The antibody Fv covered a patch of strands on ThiS, a thiamine biosynthesis protein from Pseudomonadota, together with nearby loops and the C-terminal tail. Small hydrophobic side chains lined this surface, with charged residues among them and two glycines at the tail's end.

Target sequence: MISVNGKNLEPDNYALTAVMAVGGIDPGARGIAVALNDTVVPRGRWADTILSPGDRVEIVKVLQGG

Starting design: VH: QVQLVQSGAEVKKPGSSVKVSCKASGGSLRRAAVSWVRQAPGQGLEWMGWIFPKFELINYAQKFQGRVIITADESSNTAYMELNSLKSEDTAVYYCAKGKDIDFSSGDTTGDGALEIWGQGTMVTVSS VL: DIVLTQTPLSLPVSLGDQASISCRSSQSLLDDDGNTYLHWYLQKPGQSPKLLIYKVSNRASGVPDRFSGSGSGTDFTLKISRVEAEDLGVYFCSQVSEDYPLTFGAGTKLELK

In silico complex, binder last:
Amino acid sequence: MISVNGKNLEPDNYALTAVMAVGGIDPGARGIAVALNDTVVPRGRWADTILSPGDRVEIVKVLQGG
Amino acid sequence: QVQLVQSGAEVKKPGSSVKVSCKASGGSLRRAAVSWVRQAPGQGLEWMGWIFPKFELINYAQKFQGRVIITADESSNTAYMELNSLKSEDTAVYYCAKGKDIDFSSGDTTGDGALEIWGQGTMVTVSS
Amino acid sequence: DIVLTQTPLSLPVSLGDQASISCRSSQSLLDDDGNTYLHWYLQKPGQSPKLLIYKVSNRASGVPDRFSGSGSGTDFTLKISRVEAEDLGVYFCSQVSEDYPLTFGAGTKLELK
């Protein structure tokens, strides 16, 4: 079980990008920022990030302004 | 509840730099976008850029790219805006303004760019 | 850049009048997520701007219900049902988008006749 934006989730696939997709967030979309256990996960690391039980994921849409 | 208090007015010569501080009380700057907006005398509002400290994100308006540096110090709960190579056209009141905190428990996770809390403004006068 | 055109630039009123301020954008402000990030601010004389309305029609905390916002696409309106003295000042619309810098309208000065 992991937490995504304060909601518990039991994912079938613990890859970060798969968890984002289940949450309705396209990993290819612009303006998305991710933190894992209060540490920023840069976009270049998303594809290589595997979550563990107990992890807390925070995902925000931030309008970039250009 | 949250309040932003900016540093005092400054008079600068052309070619110099200014660094304006924006200290928050009653809440943290960490979980919100903090924007800098300026207003030349008798003129409208001009957005300069923002920082979102929690996600280590910074964005500058193209016009100011290369001249502006926006930072935040979480230990002092203070944001800063530094503007370099000052010109007379940079004479303005400079505001910091904070967006809403991202509140994950409520499901409100989109920064909408609405500037809820404004500092009192800092007059920067650039004259020879 | 997205240009916001406010009309009128000056709006003389008597207290108790209804006031209506227009903001027109150079392109649609409808985001891919279905939201429209169009906001309104009031700057009273000698003060910092204050948020009035966010996302077209939502009143910010503490804003009286005589203020209302409406519109979609490129055309937006701020209405004040009965102007009070504390409402005088300059009103700005602003937009936020993914691809363009945050911009403001030039402002509408609400002032006594």

All structures and binding effects described here came from computational prediction, not from experiment. Numbering is sequential along each chain. Binder residues are marked HC (heavy chain) or LC (light chain), and unmarked residues belong to the target.

In the starting design, which served as the first lead, CDR-H2 lay over A33, V34, A35 and V62. CDR-H3 covered V60 and paired with the backbone of K61, while the light chain held the K61 side chain and the tail.

The variant LC Y37->R/LC S97->R was predicted to be tolerated. In CDR-L1, arginine packed against L63 as tyrosine had, probably through its aliphatic stem. In CDR-L3, LC R97 lost the serine's backbone hydrogen bond to G65 and only grazed Q64. New tail contacts from HC W47 and HC W50 may have compensated. The lead was unchanged.

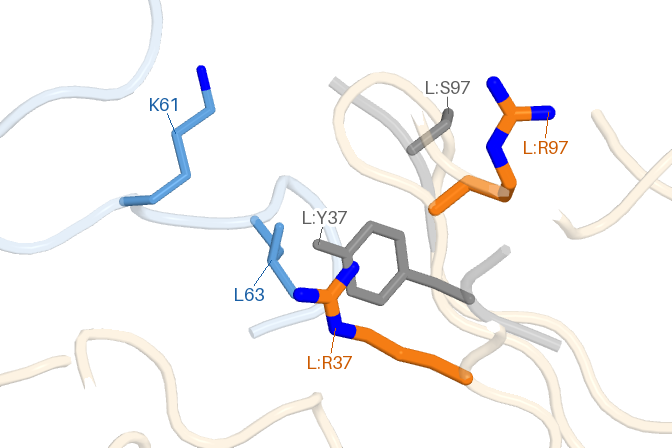
LC S97->R/LC Y37->R beside target K61 and L63, with old side chains in gray, new ones in orange and target residues in blue. In every panel, a dashed line is a polar contact in that particular model; only those that persist from model to model count as bonds in the text.

HC L57->I/LC Y37->A likewise made no appreciable predicted difference and was not adopted. The CDR-H2 isoleucine only brushed V62, where leucine had packed, and the alanine scarcely reached L63. Either these contacts mattered little, or added tail packing by HC W47 and HC W50 offset their loss.

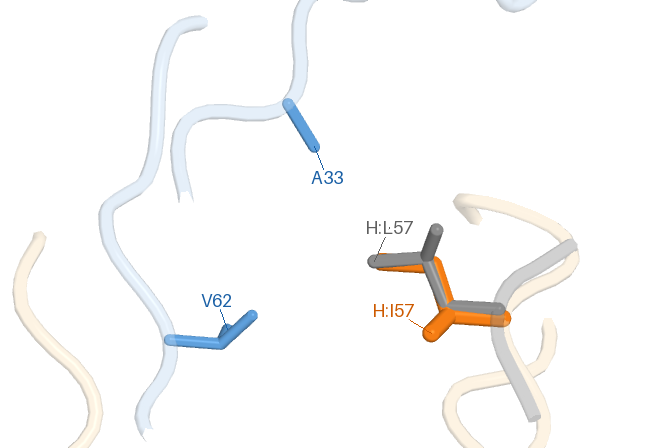
HC L57->I near target A33 and V62.

Next, HC T110->I/LC D33->G was predicted to be tolerated, leaving the lead in place. The CDR-H3 threonine had rested against K61, whereas isoleucine packed on V60 and V62 and formed backbone hydrogen bonds with K61 and L63. However, its neighbours lost their backbone bonds to K61, and the glycine removed a salt bridge to that lysine. Gains and losses apparently balanced.

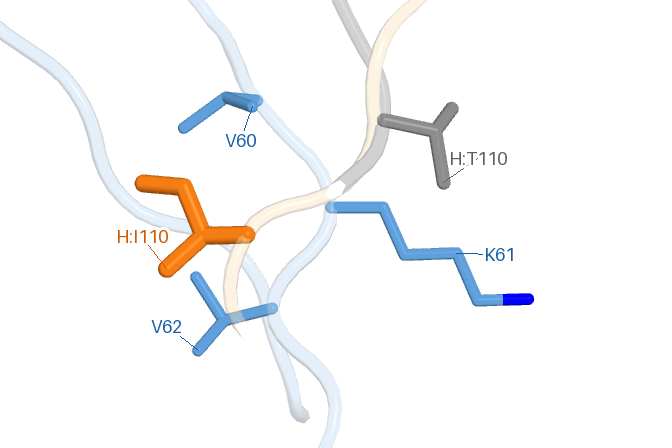
HC T110->I with target V60, K61 and V62, the old binder superimposed on the new pose.

HC T109->M/LC P101->N was predicted to be severely damaging and was discarded. HC T109 had packed against N5 and V60 and bonded to the K61 backbone, while the CDR-L3 proline had only skimmed G65 and G66. The variant could not be placed reliably on the target, so no new contacts could explain the result.

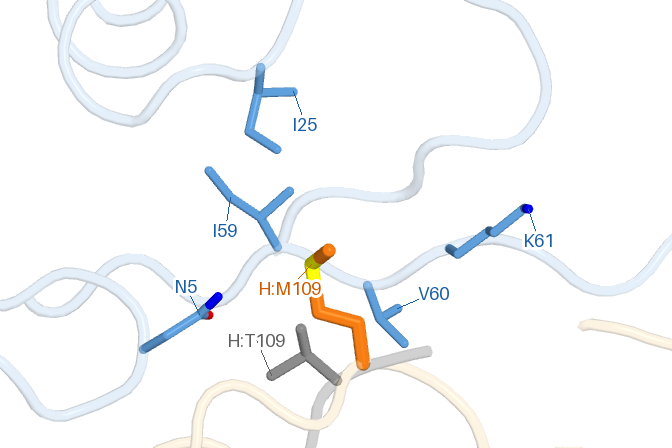
HC T109->M with target N5, I25, I59, V60 and K61.

The pair HC W50->L/HC G111->L was predicted to be advantageous and became the current lead. In CDR-H2, the smaller leucine gave up the tryptophan's contact with V62 but still met Q64. In CDR-H3, the other leucine retained the glycine's backbone bond to K61, packed against V60 and V62, and added a backbone hydrogen bond to Q64. Removing bulk from one loop may have made room for the other to cover the valines, although neither substitution was tested alone.

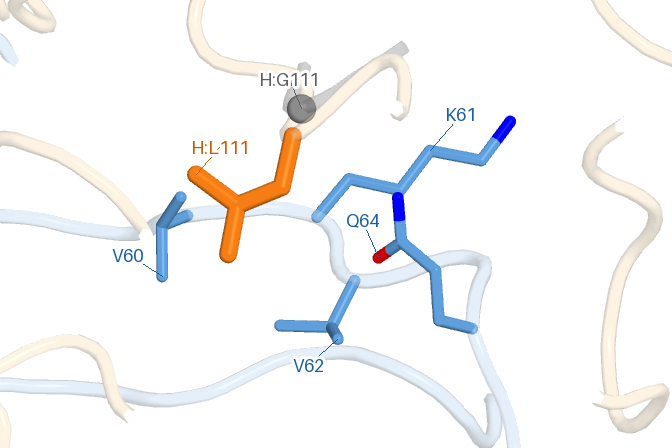
HC G111->L with target V60, K61, V62 and Q64.

On that background, HC K54->L/HC F55->Y was also predicted to be advantageous. The lysine's salt bridges to D38 and E58 gave way to leucine packing against A35 and D38, but HC R31 in CDR-H1 now bridged both acids, and HC R30 bonded to the D38 backbone. Tyrosine preserved the ring's contacts with A33, V34, A35 and V60 and added a hydrogen bond to the E58 backbone. CDR-H2 thus seemed to gain packing and a polar anchor while the acids remained paired. This variant became the current lead.

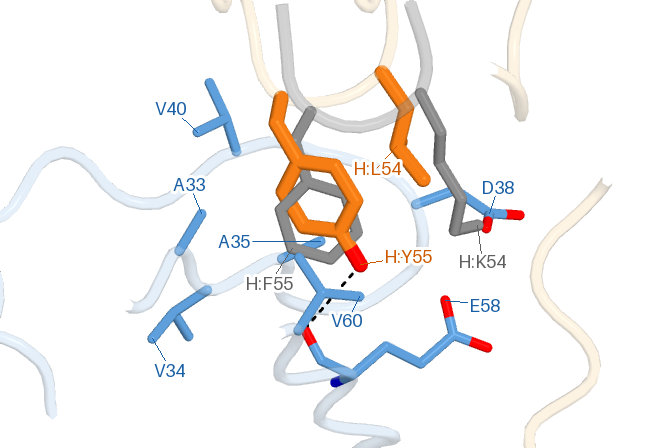
HC F55->Y/HC K54->L with target A33, V34, A35, D38, V40, E58 and V60.

For HC Y55->V/HC T109->I, the predicted effect was strongly damaging. Valine reached A33 and A35 but lost V34, V60 and the hydrogen bond to E58, and HC R31 came close to the like-charged R56. The isoleucine kept the K61 backbone bond and added packing on V60, making the missing ring the likelier cause. The lead was retained.

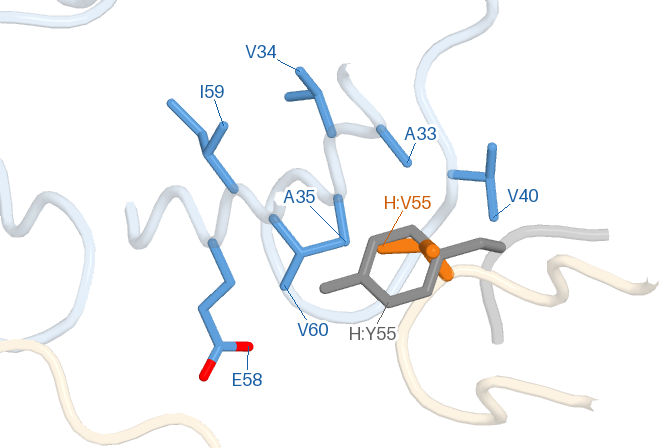
HC Y55->V with target A33, V34, A35, V40, E58, I59 and V60.

HC F104->L/LC L102->Y was predicted to be tolerated and was not carried forward. The CDR-H3 leucine kept the phenylalanine's contacts with N5 and E58 but missed V60. In CDR-L3, tyrosine still lay against G65 and also packed on L63 and bonded to its backbone. A better grip on the tail may have offset thinner coverage of the strand.

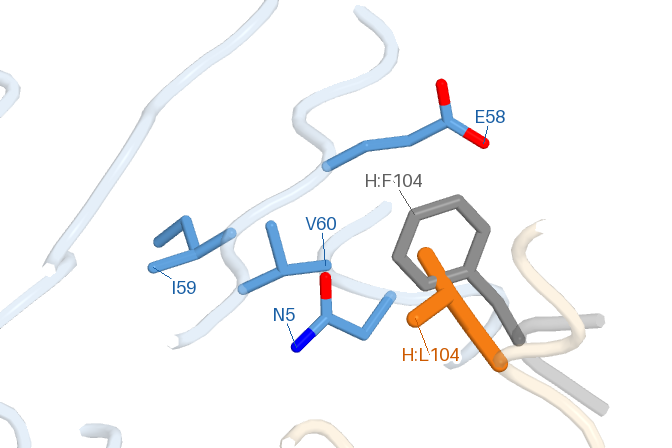
HC F104->L with target N5, E58, I59 and V60.

Heavy damage was predicted for HC Y55->M/HC L111->N, which was dropped. Methionine touched A33, A35 and V60 but lost V34 and the E58 hydrogen bond, and HC R31 again approached R56. Asparagine reproduced the leucine's contacts in this lead, with the K61 backbone and G66. The contacts therefore pointed toward HC position 55, where a flexible chain seemed a poor replacement for a ring.

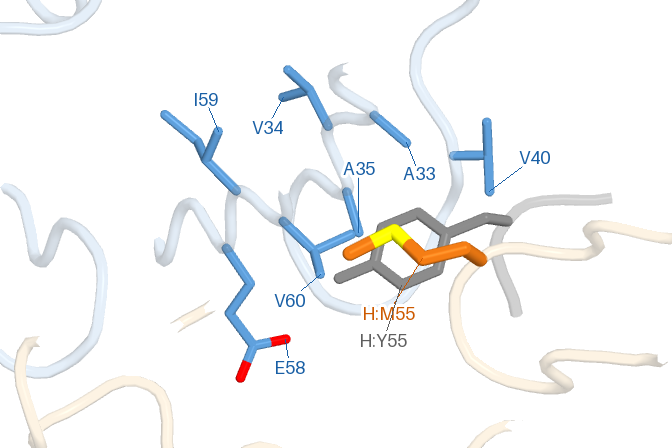
HC Y55->M with target A33, V34, A35, V40, E58, I59 and V60.

The substitutions HC Y55->K/LC P101->I were predicted to be severely damaging and were rejected. No dependable binding arrangement emerged. Lysine would have brought a charge onto the nonpolar patch that tyrosine had covered. The proline had only grazed Q64, but its ring may have shaped CDR-L3, so either substitution could have been responsible.

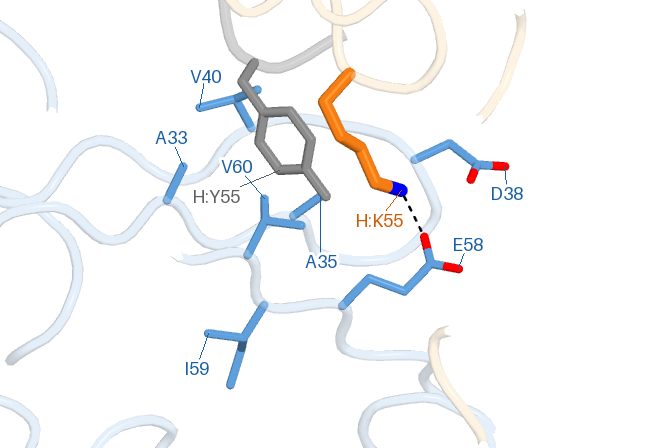
HC Y55->K with target A33, A35, D38, V40, E58, I59 and V60.

LC Y37->G/LC P101->L was predicted to be damaging, and the lead stood. Glycine gave up nearly all the tyrosine's packing on L63, and leucine found no stable contact. The binder shifted, and HC W47 and HC L50 lost their hold on the terminal glycines. Since alanine at LC position 37 had been tolerated in an earlier pair, altered loop shape from losing the proline was a plausible cause, though the flexible glycine could have contributed.

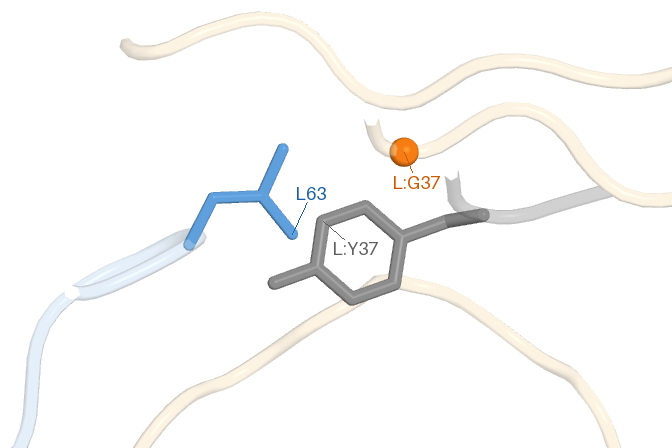
LC Y37->G beside target L63.

With HC L50->I/HC E56->R, the prediction was again strongly damaging, so neither substitution was kept. Isoleucine packed on G65 and G66 as leucine had, but arginine lost the glutamate's contact with V40 and made no lasting contact of its own. HC R30 and HC R31 also lost their bonds to D38 and E58. Reversing a charge near these arginines may have disturbed their placement.

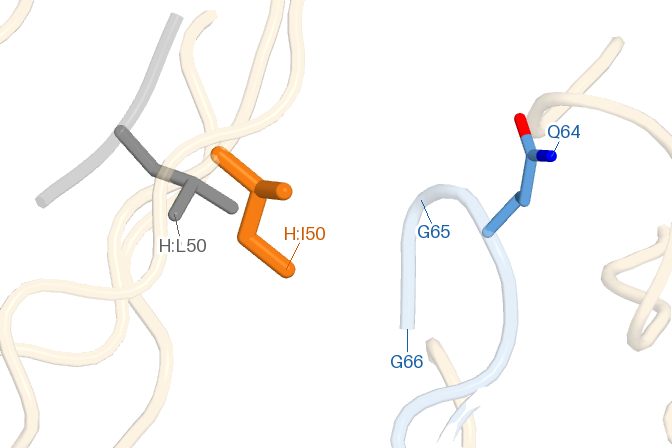
HC L50->I with target Q64, G65 and G66.

The combination HC Y55->F/HC T109->W was predicted to be damaging and was set aside. Phenylalanine retained the ring's packing but, lacking a hydroxyl, lost the bond to E58. Tryptophan kept the K61 backbone bond and spread over I59, V60 and K61. The result suggested that the hydroxyl mattered, although the tryptophan's bulk may also have carried a cost.

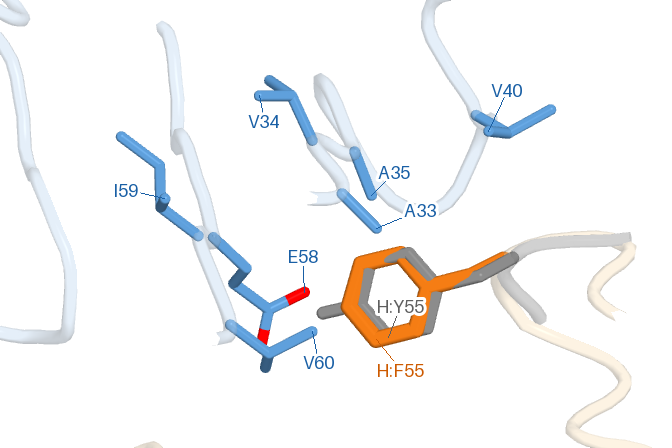
HC Y55->F with target A33, V34, A35, V40, E58, I59 and V60.

HC T109->V/LC S97->V was predicted to be advantageous and became the current lead. Valine resembles threonine in shape but has a methyl in place of the hydroxyl, and HC V109 packed on V60 while preserving the K61 backbone bond. HC L111 also regained V60, and HC N59 packed against Q64. LC V97 lost the serine's backbone bond to Q64 and touched the tail only lightly. Fuller burial of V60 was a plausible explanation, though the two substitutions were not separated.

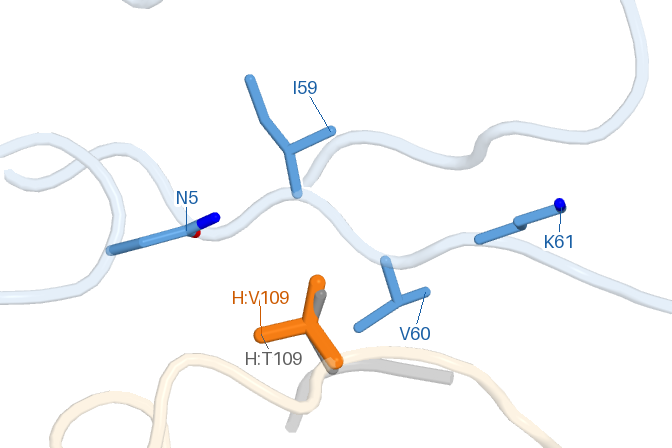
HC T109->V with target N5, I59, V60 and K61.

The variant LC D33->P/LC Y100->G was predicted to be tolerated and did not displace the lead. Proline removed a salt bridge to K61. In CDR-L3, glycine formed a backbone hydrogen bond with G65, which the tyrosine had merely brushed. As before, losing LC D33 brought no net penalty, perhaps because LC D31 could also pair with the lysine.

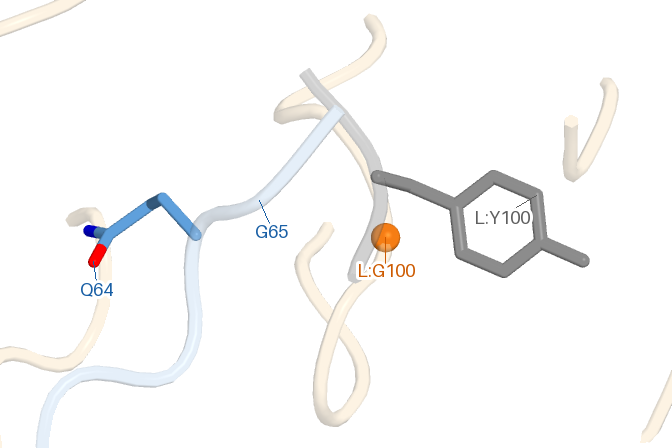
LC Y100->G with target Q64 and G65.

The best design overall carried HC W50->L/HC K54->L/HC F55->Y/HC T109->V/HC G111->L/LC S97->V. Its interface was modelled with confidence, and it was predicted to be strongly advantageous relative to the start.

Final design: VH: QVQLVQSGAEVKKPGSSVKVSCKASGGSLRRAAVSWVRQAPGQGLEWMGLIFPLYELINYAQKFQGRVIITADESSNTAYMELNSLKSEDTAVYYCAKGKDIDFSSGDVTLDGALEIWGQGTMVTVSS VL: DIVLTQTPLSLPVSLGDQASISCRSSQSLLDDDGNTYLHWYLQKPGQSPKLLIYKVSNRASGVPDRFSGSGSGTDFTLKISRVEAEDLGVYFCSQVVEDYPLTFGAGTKLELK

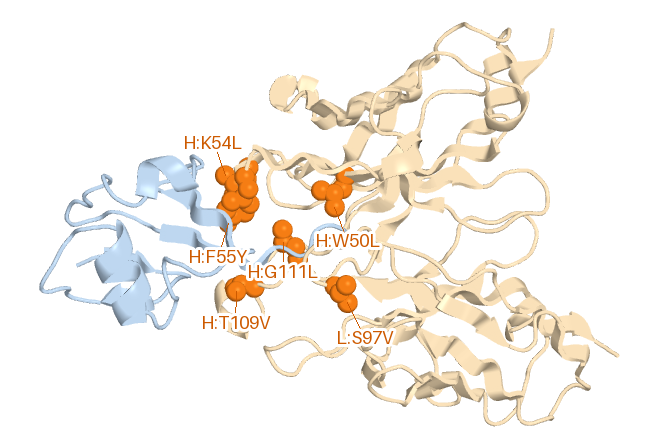
The whole final complex, with the target in pale blue, the binder in pale orange and side chains that differ from the start as orange spheres.

Taken together, the predictions favored close hydrophobic coverage of the ThiS strands, anchored by hydrogen bonds to their backbone. They favored tyrosine at HC 55, to span A33, V34, A35 and V60 and bond to E58, with leucine beside it at HC 54. Valine at HC 109 and leucine at HC 111 covered V60 and V62 while pairing with the K61 backbone. Leucine at HC 50 and tryptophan at HC 47 cradled the tail, and arginines at HC 30 and HC 31 met the acidic D38 and E58. Light-chain aspartates paired with K61 and R30, although LC 33, like LC 37 and LC 97, appeared permissive.

Because the substitutions came in pairs, what to avoid remained an inference. The predictions disfavored every variant that replaced HC Y55 or LC P101, that put a residue larger than valine at HC 109, or that combined arginine at HC 56 with isoleucine at HC 50.